The surface this binder covers is mostly helical and largely hydrophobic, with polar and charged side chains scattered across it. It belongs to a helix-turn-helix transcriptional regulator from Alphaproteobacteria.

Here is the target: MTDAFWQIERKRRQLGLSANKLTTLAGINSNHYSDLVARKKHPRADTIAKLKIALSRHERGEATTLPAMIYRLCLLSVCMSEGVKIEDVLSQEPSRRATFDPVWKRAADLRAKALYIAHTVCGVPQKQLAAATGLTPAAVSLAMGRVEDACEPEDVPLFRLVETAIGGL

And here is our starting design, a 79-residue minibinder: MSEELKQEVLEVFEKYKEEHPGAYKLIKNILKKGLTKQDVLIAAIISLIKGDPKTAAKVLKMIDDPDHQELAEEVEAQI

Predicted structure:
Amino acid sequence: MTDAFWQIERKRRQLGLSANKLTTLAGINSNHYSDLVARKKHPRADTIAKLKIALSRHERGEATTLPAMIYRLCLLSVCMSEGVKIEDVLSQEPSRRATFDPVWKRAADLRAKALYIAHTVCGVPQKQLAAATGLTPAAVSLAMGRVEDACEPEDVPLFRLVETAIGGL
Amino acid sequence: MSEELKQEVLEVFEKYKEEHPGAYKLIKNILKKGLTKQDVLIAAIISLIKGDPKTAAKVLKMIDDPDHQELAEEVEAQI
């Protein structure tokens, strides 16, 4: 497995971009990508080039929009408040079916808090957050509900800090 | 972080005094007792909400932290 492929996979996860979305953008088969991740096949140079181009286009077009930038700043703020490296969150698959993987669940919880702050405090519509993060609007709505159900406002110091900072606008 | 850096950050936001007086007052209040890396993130978020990514990138660049620098580069790419 070459370093170039693993740099692509690392960057994909950092951007919150699903493997299905990346392969669609790159025009490659998603089963082929899955085989590369599983080390069942070696990537060809043209496959690497297509993936790099797709990543670059994604960064220029979707990951750098205003909603995505607000979300990324909110996520960094949540991570700093909870003593977590943002890389440890961004390295996790952005969307998974129900799982008991505690590492992924922690990352999903931090992402949900960032989405909640971006929507409720910063005013980003949920549909724009879904587009910016590669999630469905339903997934964003469910994440909001989980934060509201799990946390009282006074039990989440980050909410109080950000609400105090933003609320006087 | 240094008092000198805090004053540089505050000077960046002086232009908000007339155009975004609520945001200006909030940013001054956040920085009242000092400058933290998280305070800069909040100030950058306020700038983005006001549709001013140039200022957001500028203040993020002022912080010697890899995460702030990476986000500044991403924000600047939109300008």

The binder meets the target mainly through its third and fifth helices. Every structure we look at is computed, and every effect comes from a model's rating of the interface, with nothing measured. We compare each mutant with the current lead, which at first is the starting design.

## Mutant 1: position 50

With arginine in place of the binder's Lys50, computed binding is essentially unchanged. Both long, positive side chains on helix 3 only graze the target's Leu169. We keep the starting design.

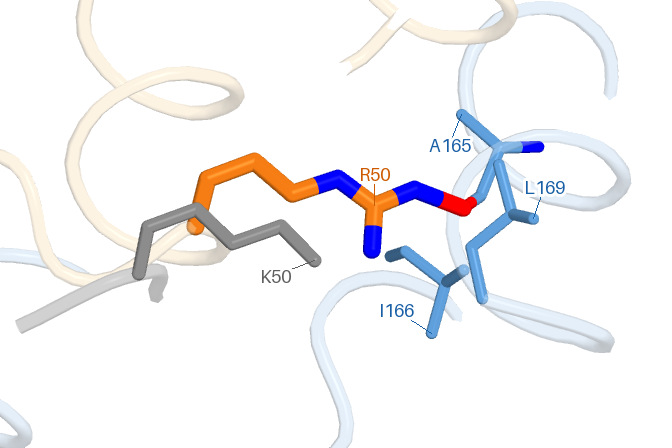
Arginine in place of Lys50 near target Ile166 and Leu169, with the old side chain gray, the new one orange and target residues blue. In every panel, a dashed line is a polar contact in that particular model; the discussion ignores those that don't recur across predictions.

## Mutant 2: position 30

Valine in place of Ile30, on helix 2, comes out level in the prediction. Isoleucine makes no consistent contact, while valine rests against target Thr164. Elsewhere, the binder's Gln78 loses its hydrogen bond to target Thr64. Gains and losses may cancel, and Ile30 stays.

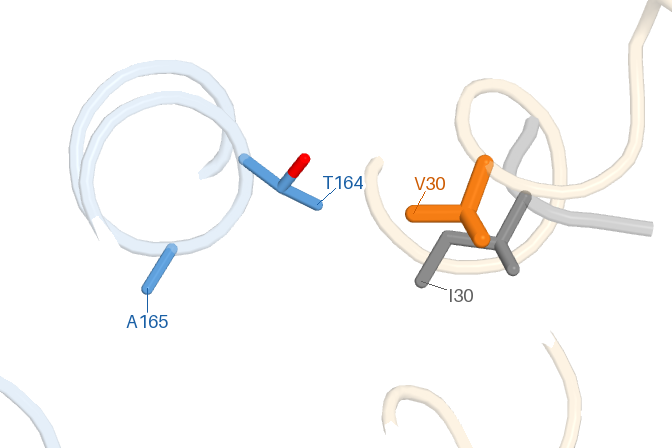
Valine in place of Ile30, with target Thr164 and Ala165.

## Mutant 3: positions 37 and 48

Now take isoleucine in place of Lys37 together with proline in place of Leu48. This mutant is predicted to bind far worse, and the model cannot place it reliably. In the current lead, Lys37 brushes target Met80, while Leu48 nestles among Leu66, Met69, Ile70 and Leu73. Proline could disrupt helix 3, but the pair doesn't tell us which mutation is responsible.

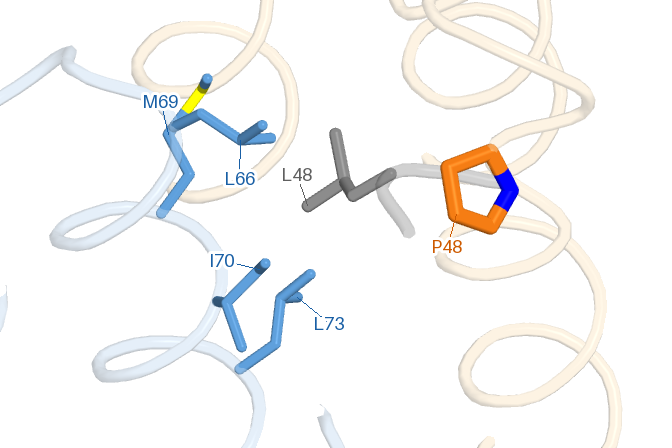
Proline in place of Leu48, laid onto the earlier design's pose, with target Leu66, Met69, Ile70 and Leu73.

## Mutant 4: positions 44 and 45

Tryptophan in place of Ala44, with lysine in place of Ile45, is strongly disfavored by the calculation. Ala44 lies just within reach of target Leu73, and Ile45 presses against Leu73 and Cys74. The mutant has no dependable bound structure. Crowding by the large ring or burial of the charge could each account for that.

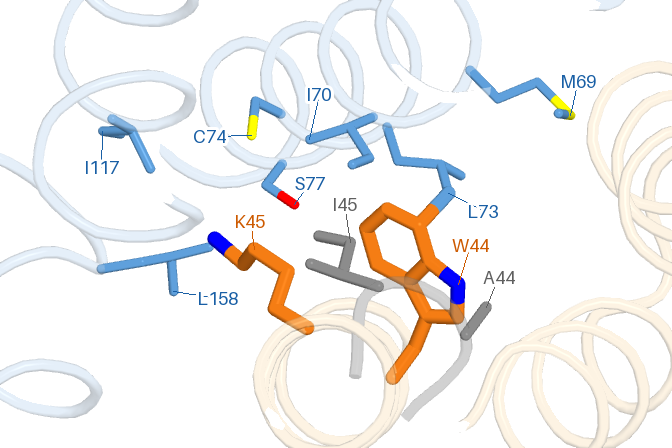
Tryptophan in place of Ala44 and lysine in place of Ile45, with target residues including Leu73 and Cys74.

## Mutant 5: position 48

With asparagine in place of Leu48, computed binding goes down sharply, and no convincing complex emerges. Asparagine is close to leucine in size, but its amide needs hydrogen-bond partners. The target's greasy patch around Met69, Ile70 and Leu73 probably offers none.

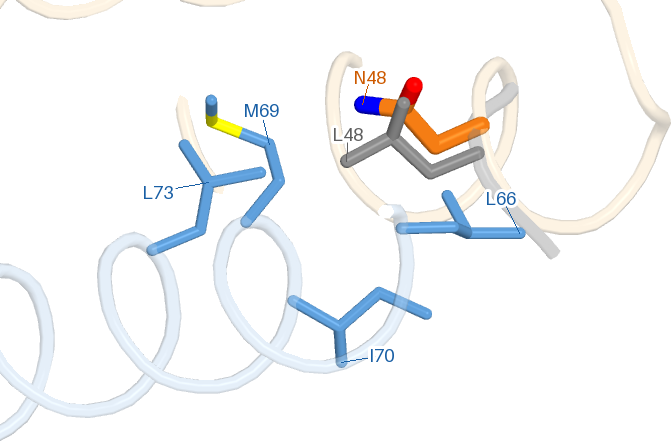
Asparagine in place of Leu48, with target Leu66, Met69, Ile70 and Leu73.

## Mutant 6: position 22

Phenylalanine in place of Gly22 is expected to give a weaker binder. On helix 2, glycine skims target Gly168, and the ring merely skims Leu169, so the added bulk buys little. Some packing appears elsewhere, but the hydrogen bond from binder Gln78 to target Thr64 goes. Mutant 2 loses that bond without penalty, so the cause is unclear.

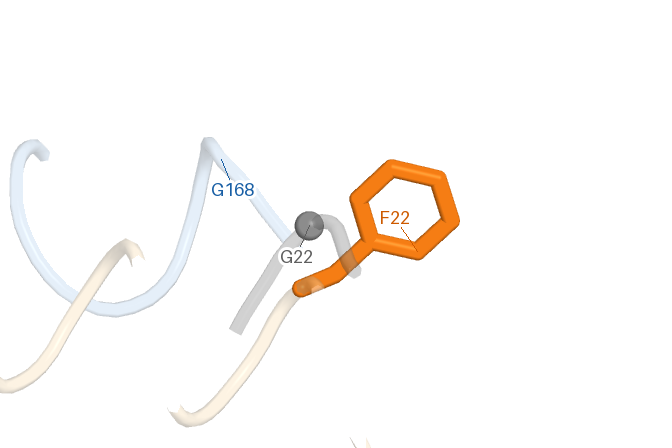
Phenylalanine in place of Gly22, with target Gly168.

## Mutant 7: position 26

Methionine in place of Leu26 is predicted to bind about as well. From helix 2, leucine reaches target Thr164, Ala165 and Leu169, whereas methionine keeps only Ala165. The lost contacts apparently contribute little. Our lead is still the starting design.

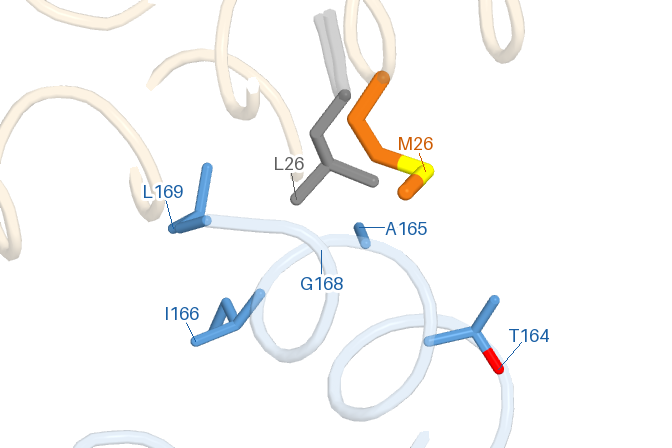
Methionine in place of Leu26, with target residues including Thr164, Ala165 and Leu169.

## Mutant 8: position 41

Methionine in place of Leu41 comes out far behind in the prediction. Leucine on helix 3 sits against target Leu76 and Ser77, and with methionine the model finds no trustworthy arrangement. Both are hydrophobic, so the longer side chain may simply lack room.

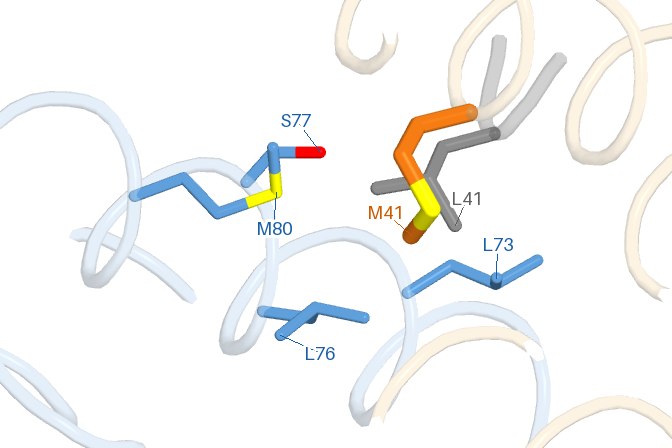
Methionine in place of Leu41, with target Leu73, Leu76, Ser77 and Met80.

## Mutant 9: position 37

Valine in place of Lys37 is expected to make a much weaker binder, with no reliable placement on the target. Lysine's faint contact with target Met80 doesn't explain so large an effect. Valine, like the isoleucine in mutant 3, branches close to the backbone, which might unsettle the start of helix 3.

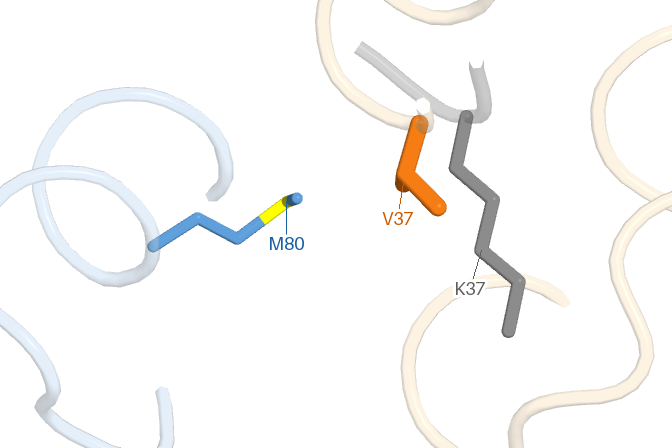
Valine in place of Lys37, with target Met80.

## Mutant 10: position 68

Phenylalanine in place of His68 is predicted to bind better. Histidine on helix 5 touches target Met80, and phenylalanine spans both Met80 and Leu76. A nonpolar ring plausibly suits these hydrophobic neighbors better than a polar one. Although binder Leu26 lets go of target Leu169, this mutant becomes the current lead.

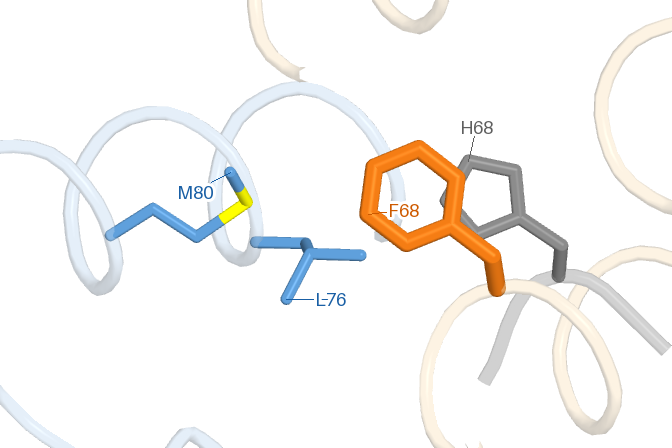
Phenylalanine in place of His68, with target Leu76 and Met80.

## Mutant 11: position 74

With tyrosine in place of Glu74, computed binding goes up. Glutamate on helix 5 forms a salt bridge with target Arg72, while tyrosine lies against both Arg72 and Met69. An exposed salt bridge competes with water, so covering these side chains with a ring may be worth more. We carry Tyr74 forward alongside Phe68.

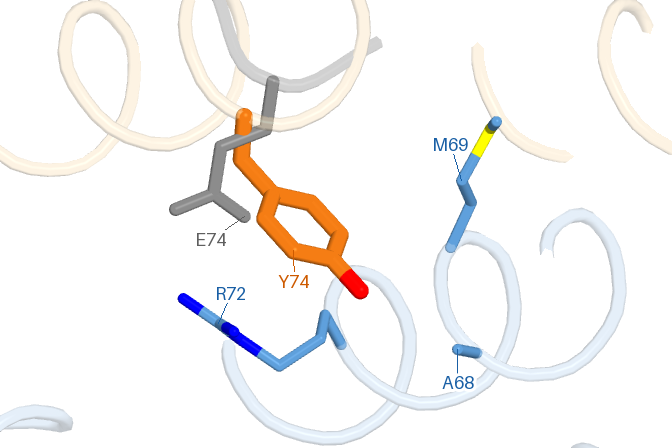
Tyrosine in place of Glu74, with target Ala68, Met69 and Arg72.

## Mutant 12: positions 26 and 67

Alanine in place of Leu26, combined with glutamate in place of Asp67, is favored by the calculation. Leucine's packing on target Ala165 dwindles to a light touch on Ala165 and Leu169. On helix 5, Asp67 contacts target Leu76 and Ile86 but sits near the like charge of Glu87. The longer glutamate keeps that packing, avoids the close approach and hydrogen-bonds to the backbone of Ile86. That is an appealing explanation, though neither mutation is tested alone. Both join the current lead.

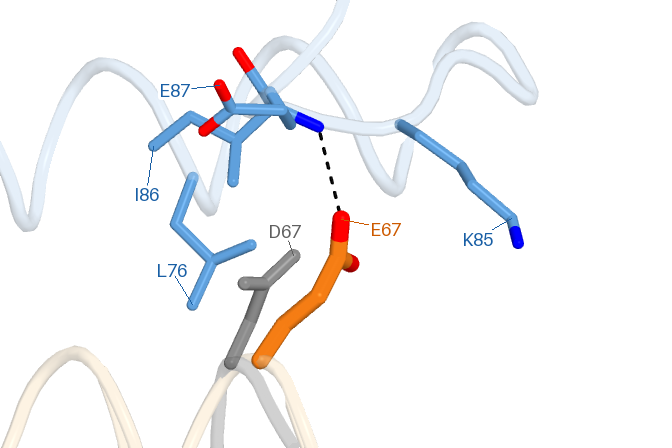
Glutamate in place of Asp67, with target Leu76, Lys85, Ile86 and Glu87.

## Mutant 13: position 48

Tyrosine in place of Leu48 is heavily disfavored by the calculation, leaving the complex uncertain. Leucine fits against target Met69, Ile70 and Leu73, where a large ring tipped with a hydroxyl probably cannot. Taken with asparagine, this suggests a site sensitive to both shape and polarity.

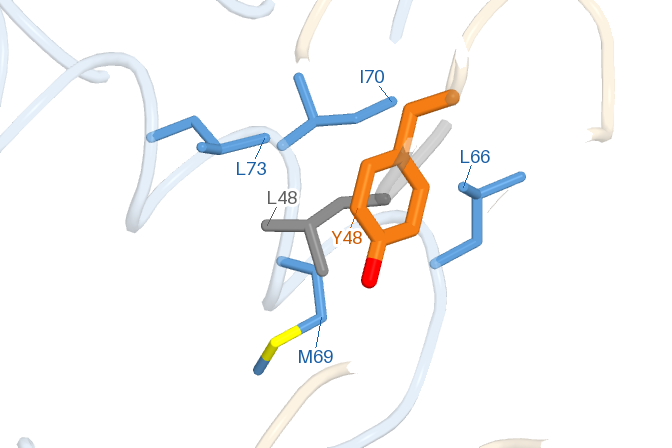
Tyrosine in place of Leu48, with target Leu66, Met69, Ile70 and Leu73.

## Mutant 14: position 44

Valine in place of Ala44 is predicted to bind worse. It turns alanine's slight contact with target Leu73 into real packing, but binder Leu71 loses target Arg72 and Leu76. Extra bulk on helix 3 may be nudging helix 5 away, which would fit the tryptophan mutant too. Ala44 stays.

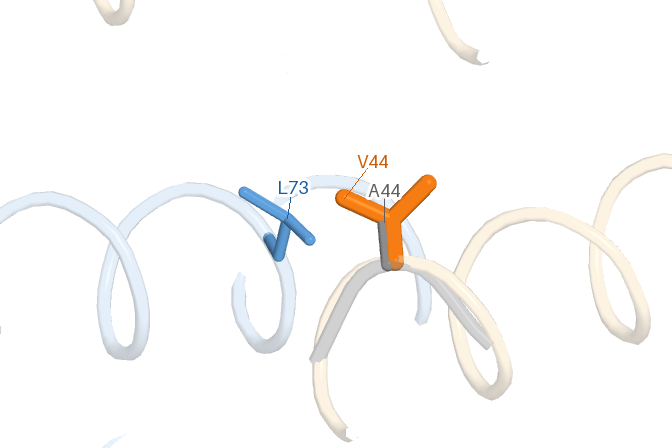
Valine in place of Ala44, with target Leu73.

## Mutant 15: positions 74 and 78

Methionine in place of Tyr74, paired with glutamate in place of Gln78, comes out behind in the prediction. Methionine keeps tyrosine's target partners, Met69 and Arg72. Further along helix 5, position 78 keeps Met69 and trades Thr65 for Thr64. Binder Pro53 loses target Met69, although a close approach between binder Glu70 and target Glu87 also disappears. These shifts don't single out either mutation, and we keep neither.

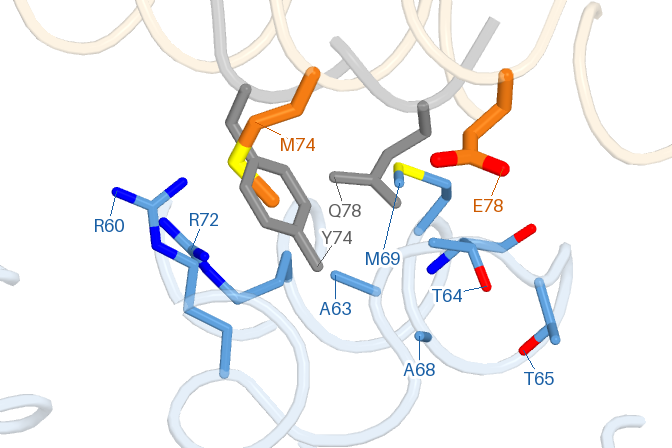
Methionine in place of Tyr74 and glutamate in place of Gln78, with target residues including Thr64, Thr65, Met69 and Arg72.

## Mutant 16: position 41

Alanine in place of Leu41 is expected to give a stronger binder. Leucine's packing against target Leu76 and Ser77 gives way to glancing contacts with Leu73, Ser77 and Met80. Yet binder Ile42 and Ile45 now reach target Ile166, which Ile49 releases, and Ala44 settles onto Leu73. A small side chain may let helix 3 seat more closely, consistent with the result for methionine. This becomes the current lead.

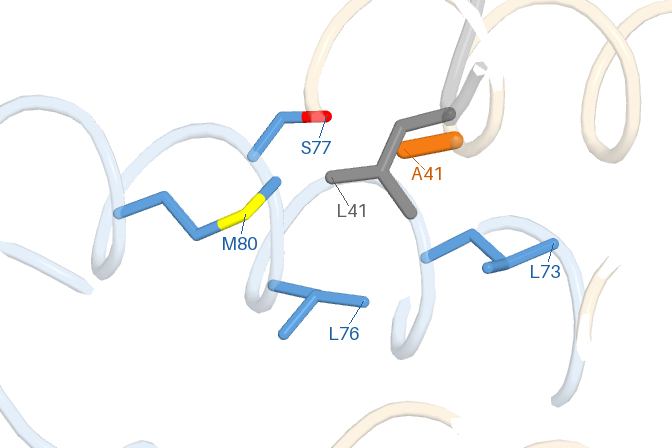
Alanine in place of Leu41, with target Leu73, Leu76, Ser77 and Met80.

## What the target asks for

That last mutant is our best overall, carrying Ala26, Ala41, Glu67, Phe68 and Tyr74. It is predicted to bind far better than the starting design, with a confidently modelled interface.

Its sequence is: MSEELKQEVLEVFEKYKEEHPGAYKAIKNILKKGLTKQDVAIAAIISLIKGDPKTAAKVLKMIDDPEFQELAEYVEAQI

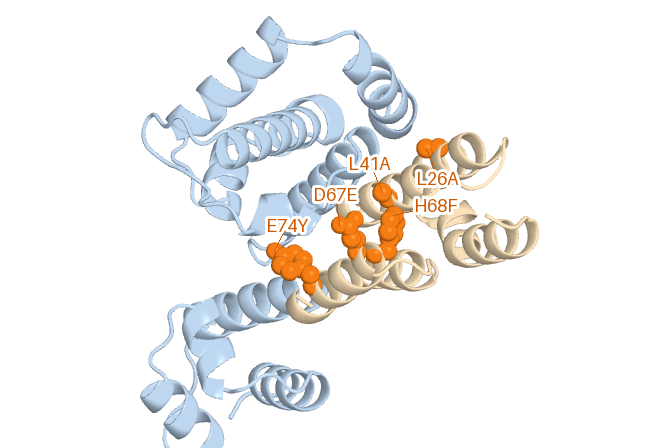
The whole final complex, with the target pale blue, the binder pale orange and the side chains that differ from the start as orange spheres.

The predictions favor an aliphatic core on helix 3. Leu48 sits against target Met69, Ile70 and Leu73, while isoleucines 42, 45, 46 and 49 together cover a patch that includes Cys74, Cys122, Leu161 and Ile166. Beside them, positions 41 and 44 do best as alanine, and Gln38, never varied, hydrogen-bonds to target Ser77.

On helix 5, the calculation prefers aromatic rings at position 68, over target Leu76 and Met80, and at 74, over Met69 and Arg72, with Leu71 packing between them. Glu67 reaches the backbone of target Ile86, though its benefit is seen only together with Ala26.

The predictions argue against polar or oversized side chains at binder position 48, added bulk at 22, 41 or 44, and valine in place of Lys37. Above all, they favor letting the two helices sit snugly on the target, even when that takes a smaller side chain.